The target is a stress response protein from Enterobacteriaceae.

Target sequence: MQKKMTVDFANTMHDGASVSLRGNLISHKGEDRYVFRDKSGEINVVIPAAVFDGREVQPDQMINISGSLDKKSAPAVVRVTHLQK

Starting antibody Fv, numbered sequentially along each chain: VH: DVQLQESGPSLVKPSQTLSLTCSVTGDSISGDSSSWIRKFPGNRLEYMGYVFDEILKKYNPSLKSRISITRDTSKNQYYLDLNSVTTEDTATYYCANGPLEYWGQGTLVTVSA VL: DIVLTQSPATLSVTPGNSVSLSCRASQSLDDYLHWYQQKSHESPRLLIKYVDELESGIPSRFRGRGRGTRFRLSINSVETEDFGMYFCQQADRMPFTFGGGTKLEIK

Modelled complex:
Amino acid sequence: MQKKMTVDFANTMHDGASVSLRGNLISHKGEDRYVFRDKSGEINVVIPAAVFDGREVQPDQMINISGSLDKKSAPAVVRVTHLQK
Amino acid sequence: DVQLQESGPSLVKPSQTLSLTCSVTGDSISGDSSSWIRKFPGNRLEYMGYVFDEILKKYNPSLKSRISITRDTSKNQYYLDLNSVTTEDTATYYCANGPLEYWGQGTLVTVSA
Amino acid sequence: DIVLTQSPATLSVTPGNSVSLSCRASQSLDDYLHWYQQKSHESPRLLIKYVDELESGIPSRFRGRGRGTRFRLSINSVETEDFGMYFCQQADRMPFTFGGGTKLEIK
Repeated sequence: MQKKMTVDFANTMHDGASVSLRGNLISHKGEDRYVFRDKSGEINVVIPAAVFDGREVQPDQMINISGSLDKKSAPAVVRVTHLQK
Repeated sequence: DVQLQESGPSLVKPSQTLSLTCSVTGDSISGDSSSWIRKFPGNRLEYMGYVFDEILKKYNPSLKSRISITRDTSKNQYYLDLNSVTTEDTATYYCANGPLEYWGQGTLVTVSA
Repeated sequence: DIVLTQSPATLSVTPGNSVSLSCRASQSLDDYLHWYQQKSHESPRLLIKYVDELESGIPSRFRGRGRGTRFRLSINSVETEDFGMYFCQQADRMPFTFGGGTKLEIK
């Protein structure tokens, strides 16, 4: 079972690292790009429509996301492959 | 094998800027964050901050107005600048990768008049 | 800042015996606690990440336990190579902080 980490720690990890976070989607930047916030800070995430799988996520709903850290993007993002309410 | 090596002056006068270089061999720094840590006399460790790029960086608030961490990925090096030093900044300075898995050997910097 | 308090400050042990080192956090960390070993004239070495995950190459006699605010590092059957300083570190939020250390020394 993969342990959750904070945004602060995820930001220290290598490009391509697997990350698992718990927090909120607080902003939609357009297309599939969002701002994700946890107790430690904010990070940009890419969540394709297929990953939402028809579910709606409100800003005050805590969610778990996992995916890979992409530090080659500007700005760096987590490319989310799994989302759980 | 990844190796990190700190370099710079061992003695700095009060009010000057302490400048250190971390040289990395065995892997590229471009895909990882770069961290600095220091150890004071008496074995107290302090995390100073990390940098990936101009946007993705974060410093210890106790140092925020004085610290700058920068990178030159073409040289596979990153740097620490600490402004306005005092004798309280005397410490062994370590560079490390972002998650602190690989550390340099450390370099003692003494701040003395 | 999250304060980590390590105890005891010094622990004297005869090789072959087992020890337990304590780290207490001023705030809950869940599992975001790491352990480092630092021998004389060496750099810190990552031993255990996320409370209980042994870093590659670390002997199985090292074991981490804990959750929340209370964490322990155990060393079963201490060997002469194990003497030195041990630090806990929280990786929950910036600034990441370290404990004051426990010195493990020969009795």

All structures and binding effects described here come from computation rather than measurement.

## Trial 1: light D92L

For binding to the target, light D92L in CDR-L3 is predicted to be beneficial. The aspartate makes a salt bridge with target K39. Leucine packs against that lysine instead and keeps the backbone hydrogen bond to target T6. Light Y50 loses its packing on target F9, but light R93 now rests on target S40, clear of K39's like charge. That relief, along with the nonpolar contact, may outweigh the lost salt bridge. This design becomes the incumbent.

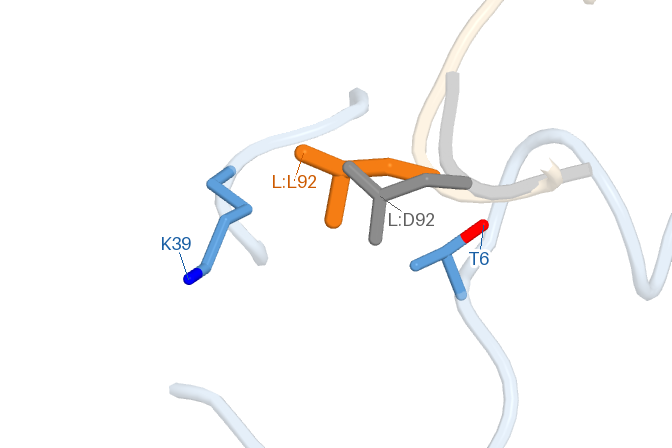
Light D92L beside target T6 and K39, with the old side chain gray, the new one orange and target residues blue. Throughout, dashed lines are the polar contacts of just the one model drawn; the discussion ignores those that don't recur across predictions.

## Trial 2: heavy G98N

With heavy G98N in CDR-H3, the complex is predicted to form far less readily. The glycine only grazes target T12, and the variant has no reliable pose to inspect. There may be no room for a side chain, or the loop may need a backbone conformation that favors glycine. The incumbent stays.

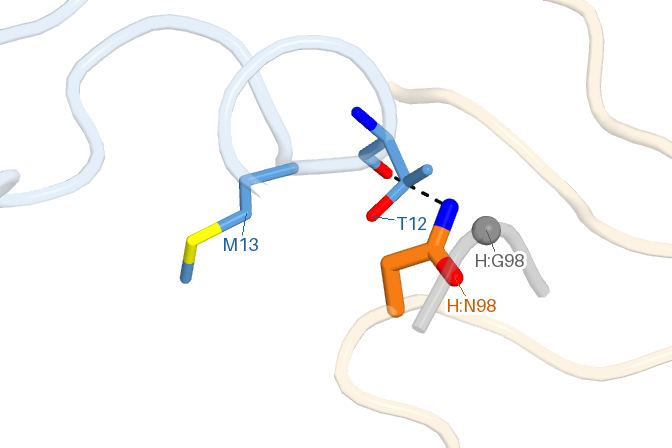
Heavy G98N with target T12 and M13.

## Trial 3: heavy S33Y and Y50R

The computed effect of heavy S33Y with heavy Y50R is strongly detrimental. In the incumbent, heavy S33 in CDR-H1 hydrogen-bonds to target K71 and the backbone of N11, and packs on T12. Heavy Y50 in CDR-H2 lies against the same helical N11 and T12. The variant cannot be placed with confidence, so either swap could be responsible, and neither is kept.

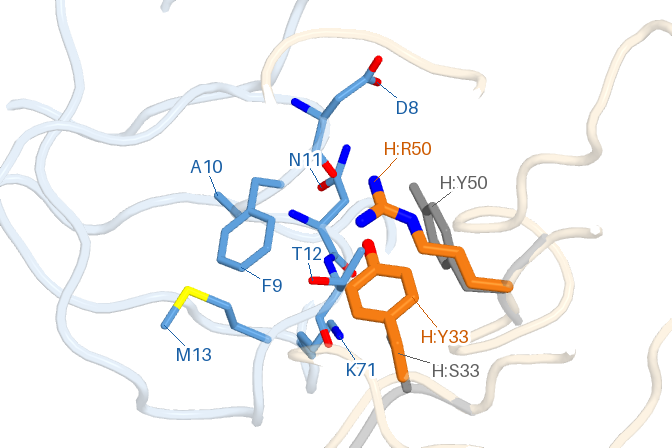
Heavy S33Y and Y50R laid onto the incumbent's pose, near target N11, T12 and K71.

## Trial 4: heavy Y50N

On its own, heavy Y50N is predicted to be very harmful to binding. Tyrosine offers target N11 and T12 a broad, flat face, which a short polar amide probably cannot replace. No dependable pose emerges, and the tyrosine stays.

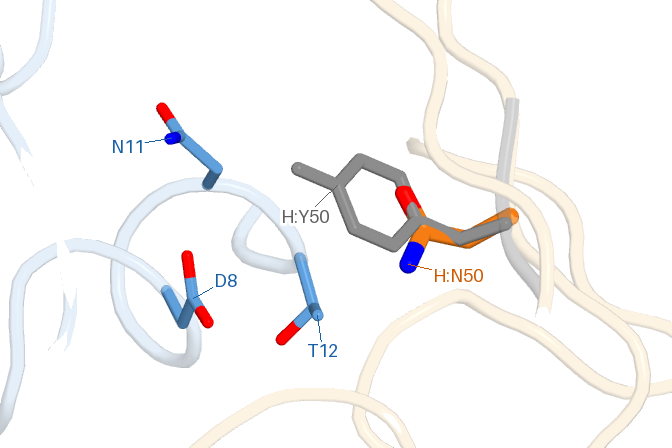
Heavy Y50N with target D8, N11 and T12.

## Trial 5: heavy S33R

If the binder takes heavy S33R alone, the complex is expected to form much less readily. The pose is again uncertain. Serine fits close against the target helix, where arginine would plausibly crowd N11 and T12 while bringing positive charge toward target K71. The swap is dropped.

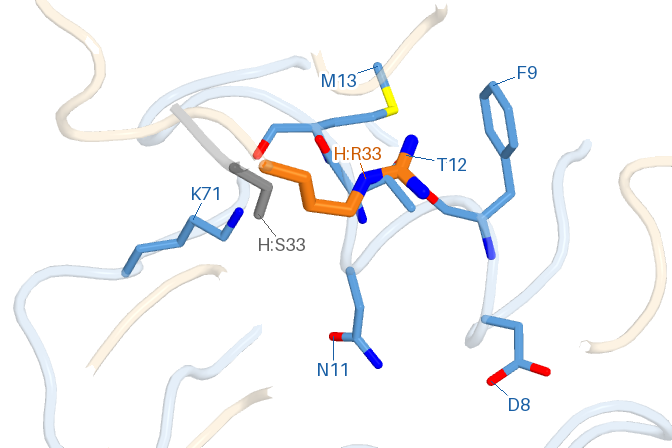
Heavy S33R laid onto the incumbent's pose, near target N11, T12 and K71.

## Trial 6: heavy Y50I and G98F

The predicted effect of heavy Y50I with heavy G98F is severely unfavorable. One swap takes a ring away from target N11 and T12, and the other adds a ring where glycine just brushes T12. Both positions have already resisted a single swap, but without a credible pose their contributions cannot be separated. The incumbent stands.

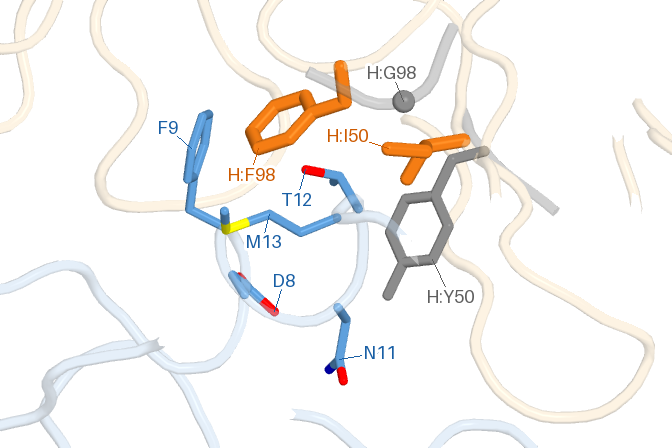
Heavy Y50I and G98F laid onto the incumbent's pose, near target F9, N11 and T12.

## Trial 7: heavy P99L

For binding, heavy P99L in CDR-H3 is computed to be highly detrimental. Proline packs on target F9, and the leucine variant finds no convincing pose. Since leucine is also nonpolar, the site likely depends on proline's compact shape or its restraint of the backbone. Proline is retained.

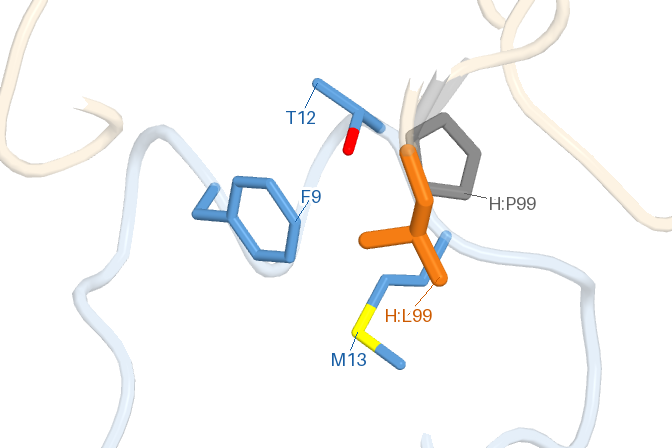
Heavy P99L laid onto the incumbent's pose, near target F9, T12 and M13.

## Trial 8: heavy D32N and light M94L

With heavy D32N and light M94L, the complex is predicted to form more readily. In CDR-H1, the aspartate's packing on target H14 fades to a glancing touch with asparagine. In CDR-L3, leucine preserves methionine's packing and backbone hydrogen bond with target D8. That target residue also loses its salt bridge with heavy K58 and its packing with light F96. The contacts do not explain the gain, and this trial cannot assign it to either swap. Both enter the incumbent.

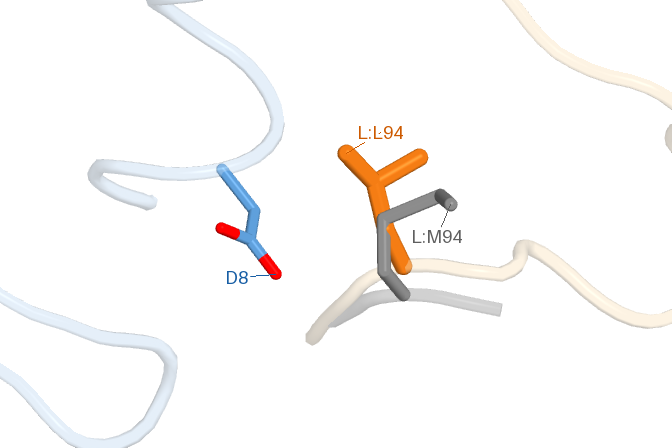
Light M94L with target D8.

## Trial 9: light Y32M

The modelled effect of light Y32M in CDR-L1 is favorable. Tyrosine lies on target M5 and T6, whereas methionine keeps M5 and reaches F9. Light D31 gains packing on target K3, and light L92 shifts its packing from target K39 to T6. A flexible nonpolar chain seems to suit the hydrophobic patch of M5 and F9 better than a rigid ring. The swap is carried forward.

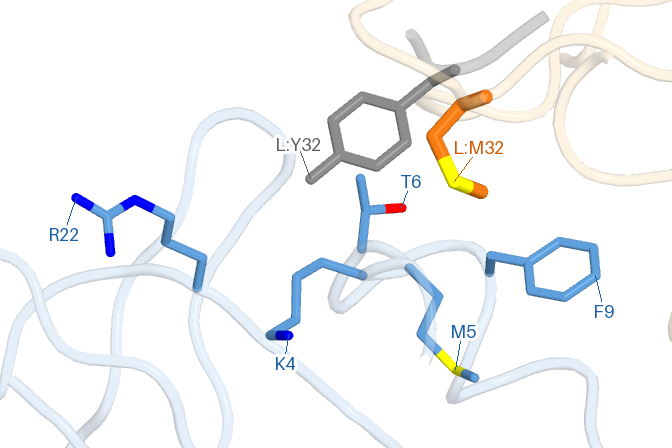
Light Y32M with target M5, T6 and F9.

## Trial 10: heavy G98T and P99R

Together, heavy G98T and P99R are predicted to be very damaging to binding. The glycine skims target T12, and the proline now packs on target M13 as well as F9. Threonine adds a branched side chain, while arginine puts a long, charged one by that nonpolar surface. Either could upset CDR-H3, but no trustworthy pose shows how. Both are discarded.

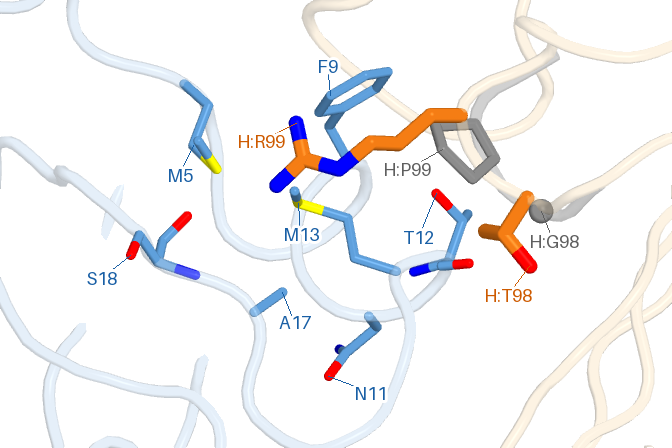
Heavy G98T and P99R laid onto the incumbent's pose, near target F9, T12 and M13.

## Trial 11: heavy N32D and light M32F

If the binder undergoes heavy N32D and light M32F, the complex is expected to form less readily. Heavy position 32 has little contact with target H14 either way. Light F32 sits as tyrosine did, on target M5 and T6, and gives up F9. Packing of light D31 on target K3 and light L92 on T6 disappears, as does a hydrogen bond from heavy S33 to the backbone of target T12. The returning ring is the likelier cause, though it is not tested alone. The incumbent holds.

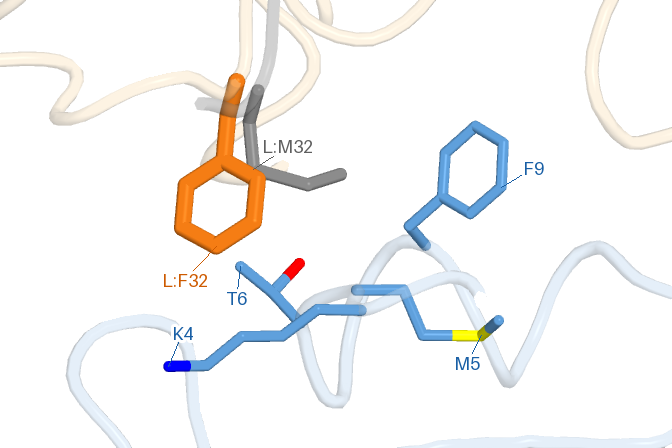
Light M32F with target M5, T6 and F9.

## Trial 12: heavy Y50L

The predicted effect of heavy Y50L is a large loss of binding. This variant has a readable pose, in which leucine scarcely reaches target N11 and T12. Heavy L56 also comes off target K71, and new packing by heavy P99 on target T12 and light L92 on K39 does not compensate. With both asparagine and leucine faring badly, the requirement appears to be tyrosine's size and shape. Tyrosine remains.

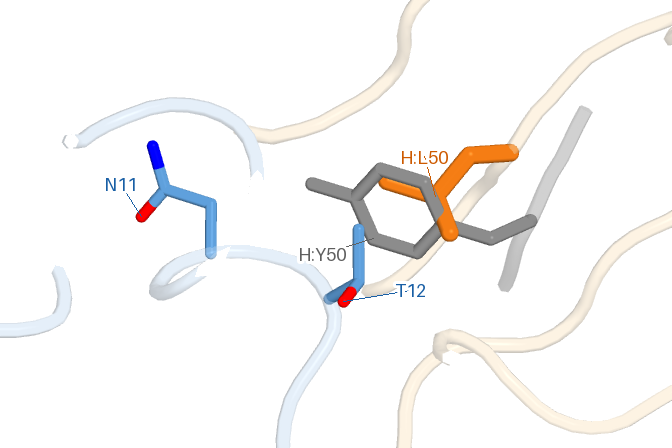
Heavy Y50L with target N11 and T12.

## Trial 13: heavy Y50V and light F96L

For binding to the target, heavy Y50V with light F96L is predicted to be severely detrimental. Light F96 in CDR-L3 packs on target F9 and T12, so the pair strips two rings from the same helix, and the pose becomes unreliable. Because losing heavy Y50 is so costly by itself, this says little about light F96L. Neither swap is adopted.

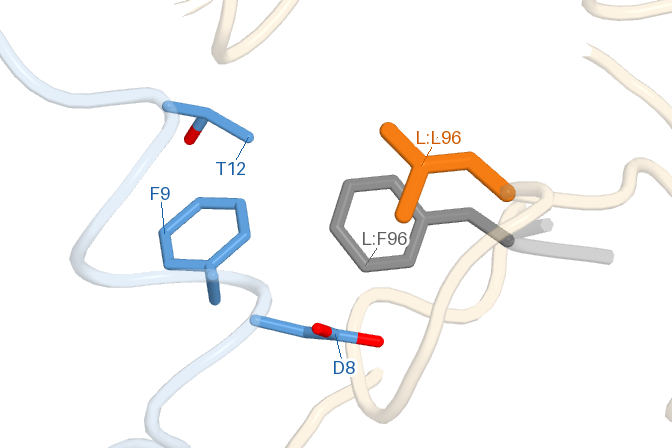
Light F96L with target D8, F9 and T12.

## Trial 14: heavy L56N and light L92F

Given heavy L56N and light L92F, the complex is computed to form more readily. Phenylalanine keeps the backbone hydrogen bond to target T6 and packs on T6 and K39 at once, where leucine manages one or the other. In CDR-H2, asparagine trades leucine's packing on target K71 for faint contact with K71 and A76, while heavy I55 settles on target A74. The wider reach of the ring is a plausible benefit, but neither swap is isolated. Both join the incumbent.

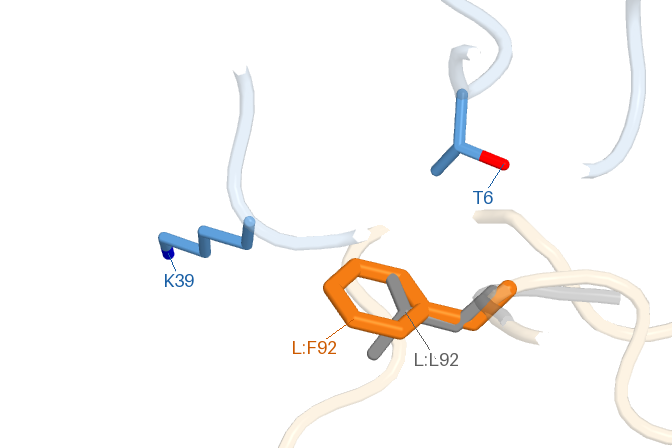
Light L92F with target T6 and K39.

## Trial 15: heavy K58Q and light E53N

The modelled effect of heavy K58Q with light E53N is about neutral. Heavy K58 in CDR-H2 is by now only marginally in touch with target D8, and glutamine merely brushes D8 and N11. Light position 53 in CDR-L2 stays on the fringe of target K3. Neither charge is in a salt bridge with the target, which may be why removing them matters little. The incumbent is unchanged.

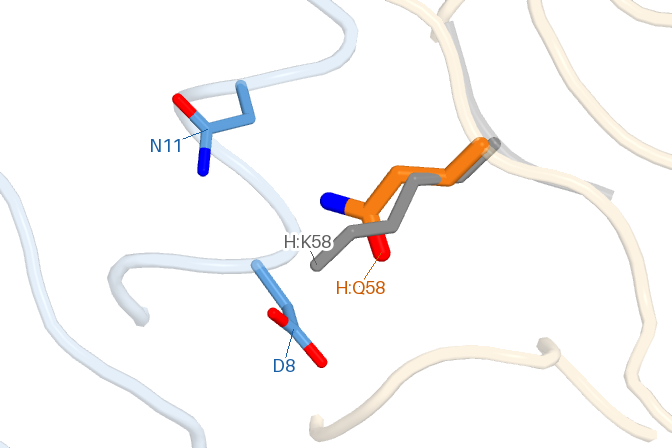
Heavy K58Q with target D8 and N11.

## Trial 16: heavy G31Y and light Y50F

For binding, heavy G31Y with light Y50F is predicted to be roughly neutral. Heavy position 31 in CDR-H1 hydrogen-bonds to target D15 backbone to backbone, and tyrosine preserves that. In CDR-L2, light Y50 packs on target K3, whereas phenylalanine makes a backbone hydrogen bond to K3 and packs on F9. The exchange looks even, and neither swap is kept.

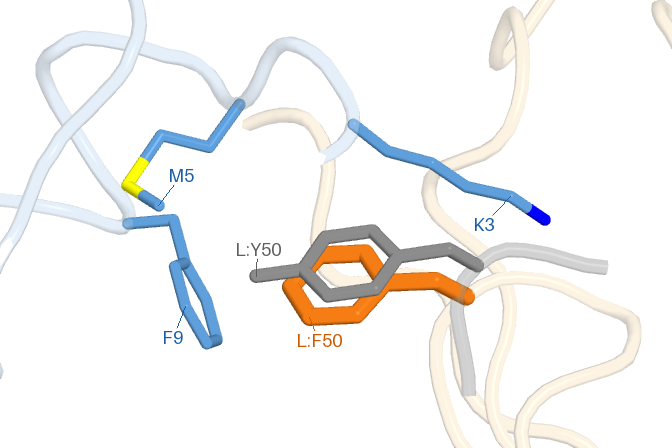
Light Y50F with target K3, M5 and F9.

## Trial 17: heavy G31R and S33D

With heavy G31R and S33D, the complex is expected to form less readily. Arginine keeps the main-chain link to target D15 and adds another hydrogen bond to its backbone, but comes close to the positive target K72. Aspartate packs on target T12 and forms a salt bridge with K71, yet loses serine's hydrogen bond to the T12 backbone. Heavy F52 also leaves target D15. The repulsion or the lost contacts may outweigh the gains, and the incumbent stays.

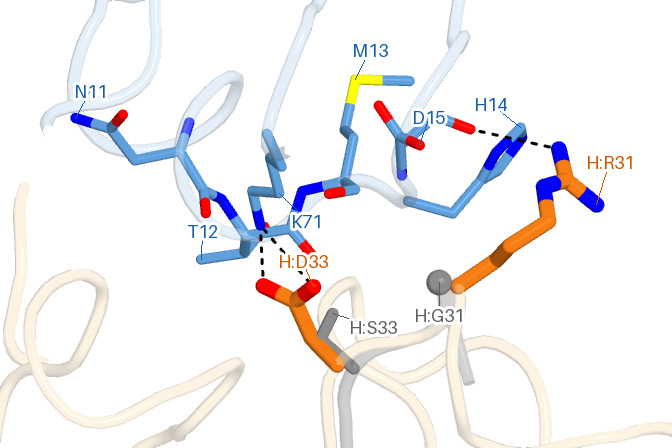
Heavy G31R and S33D with target T12, D15 and K71.

## Trial 18: heavy N32D

The predicted effect of heavy N32D alone is essentially neutral. Both side chains just graze target H14, and light E53 picks up packing on target K3. Although the background has since changed, this suggests that light M94L supplies the gain in trial 8 and light M32F the loss in trial 11. Asparagine stays.

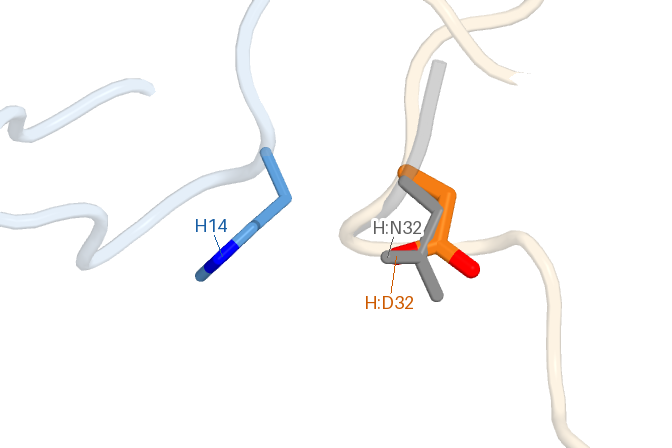
Heavy N32D with target H14.

## The best design

The overall best is the design from trial 14, which differs from the start by heavy D32N and L56N and light Y32M, D92F and M94L. It is predicted to bind far better than the start, with a confidently modelled interface.

Final sequence: VH: DVQLQESGPSLVKPSQTLSLTCSVTGDSISGNSSSWIRKFPGNRLEYMGYVFDEINKKYNPSLKSRISITRDTSKNQYYLDLNSVTTEDTATYYCANGPLEYWGQGTLVTVSA VL: DIVLTQSPATLSVTPGNSVSLSCRASQSLDDMLHWYQQKSHESPRLLIKYVDELESGIPSRFRGRGRGTRFRLSINSVETEDFGMYFCQQAFRLPFTFGGGTKLEIK

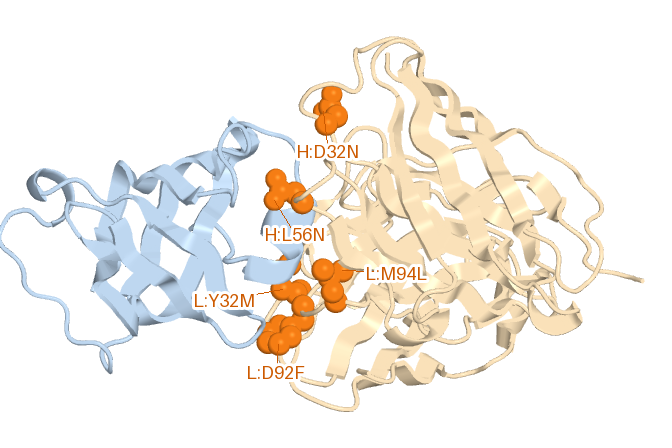
The final complex, with the target pale blue, the binder pale orange and side chains that differ from the start as orange spheres.

## What the target wants

The predictions favor a close fit around the target helix bearing D8, F9, N11 and T12. Heavy Y50 supplies a broad ring against N11 and T12, and heavy S33 a small hydrogen-bonding side chain. Heavy G98 and P99 appear to keep CDR-H3 compact beside T12 and F9. Light A91 and F96 also pack on F9, though neither is tested alone.

The clearest predicted gains come from nonpolar light-chain side chains: flexible methionine at 32 for target M5 and F9, leucine or phenylalanine at 92 beside T6 and K39, and probably leucine at 94 against D8 and T12. Backbone hydrogen bonds tie light 92 to target T6, light 94 to D8 and heavy 31 to D15. Light D30 and D52 form salt bridges with target K39 and K3, although their worth is untested.

The predictions argue against replacing heavy Y50, G98 or P99, enlarging heavy S33, or putting a ring back at light 32. They also give little reason to chase salt bridges for their own sake, since the design improves on giving one up at light 92, and little reason to tune charges at the rim positions heavy 32, heavy 58 and light 53.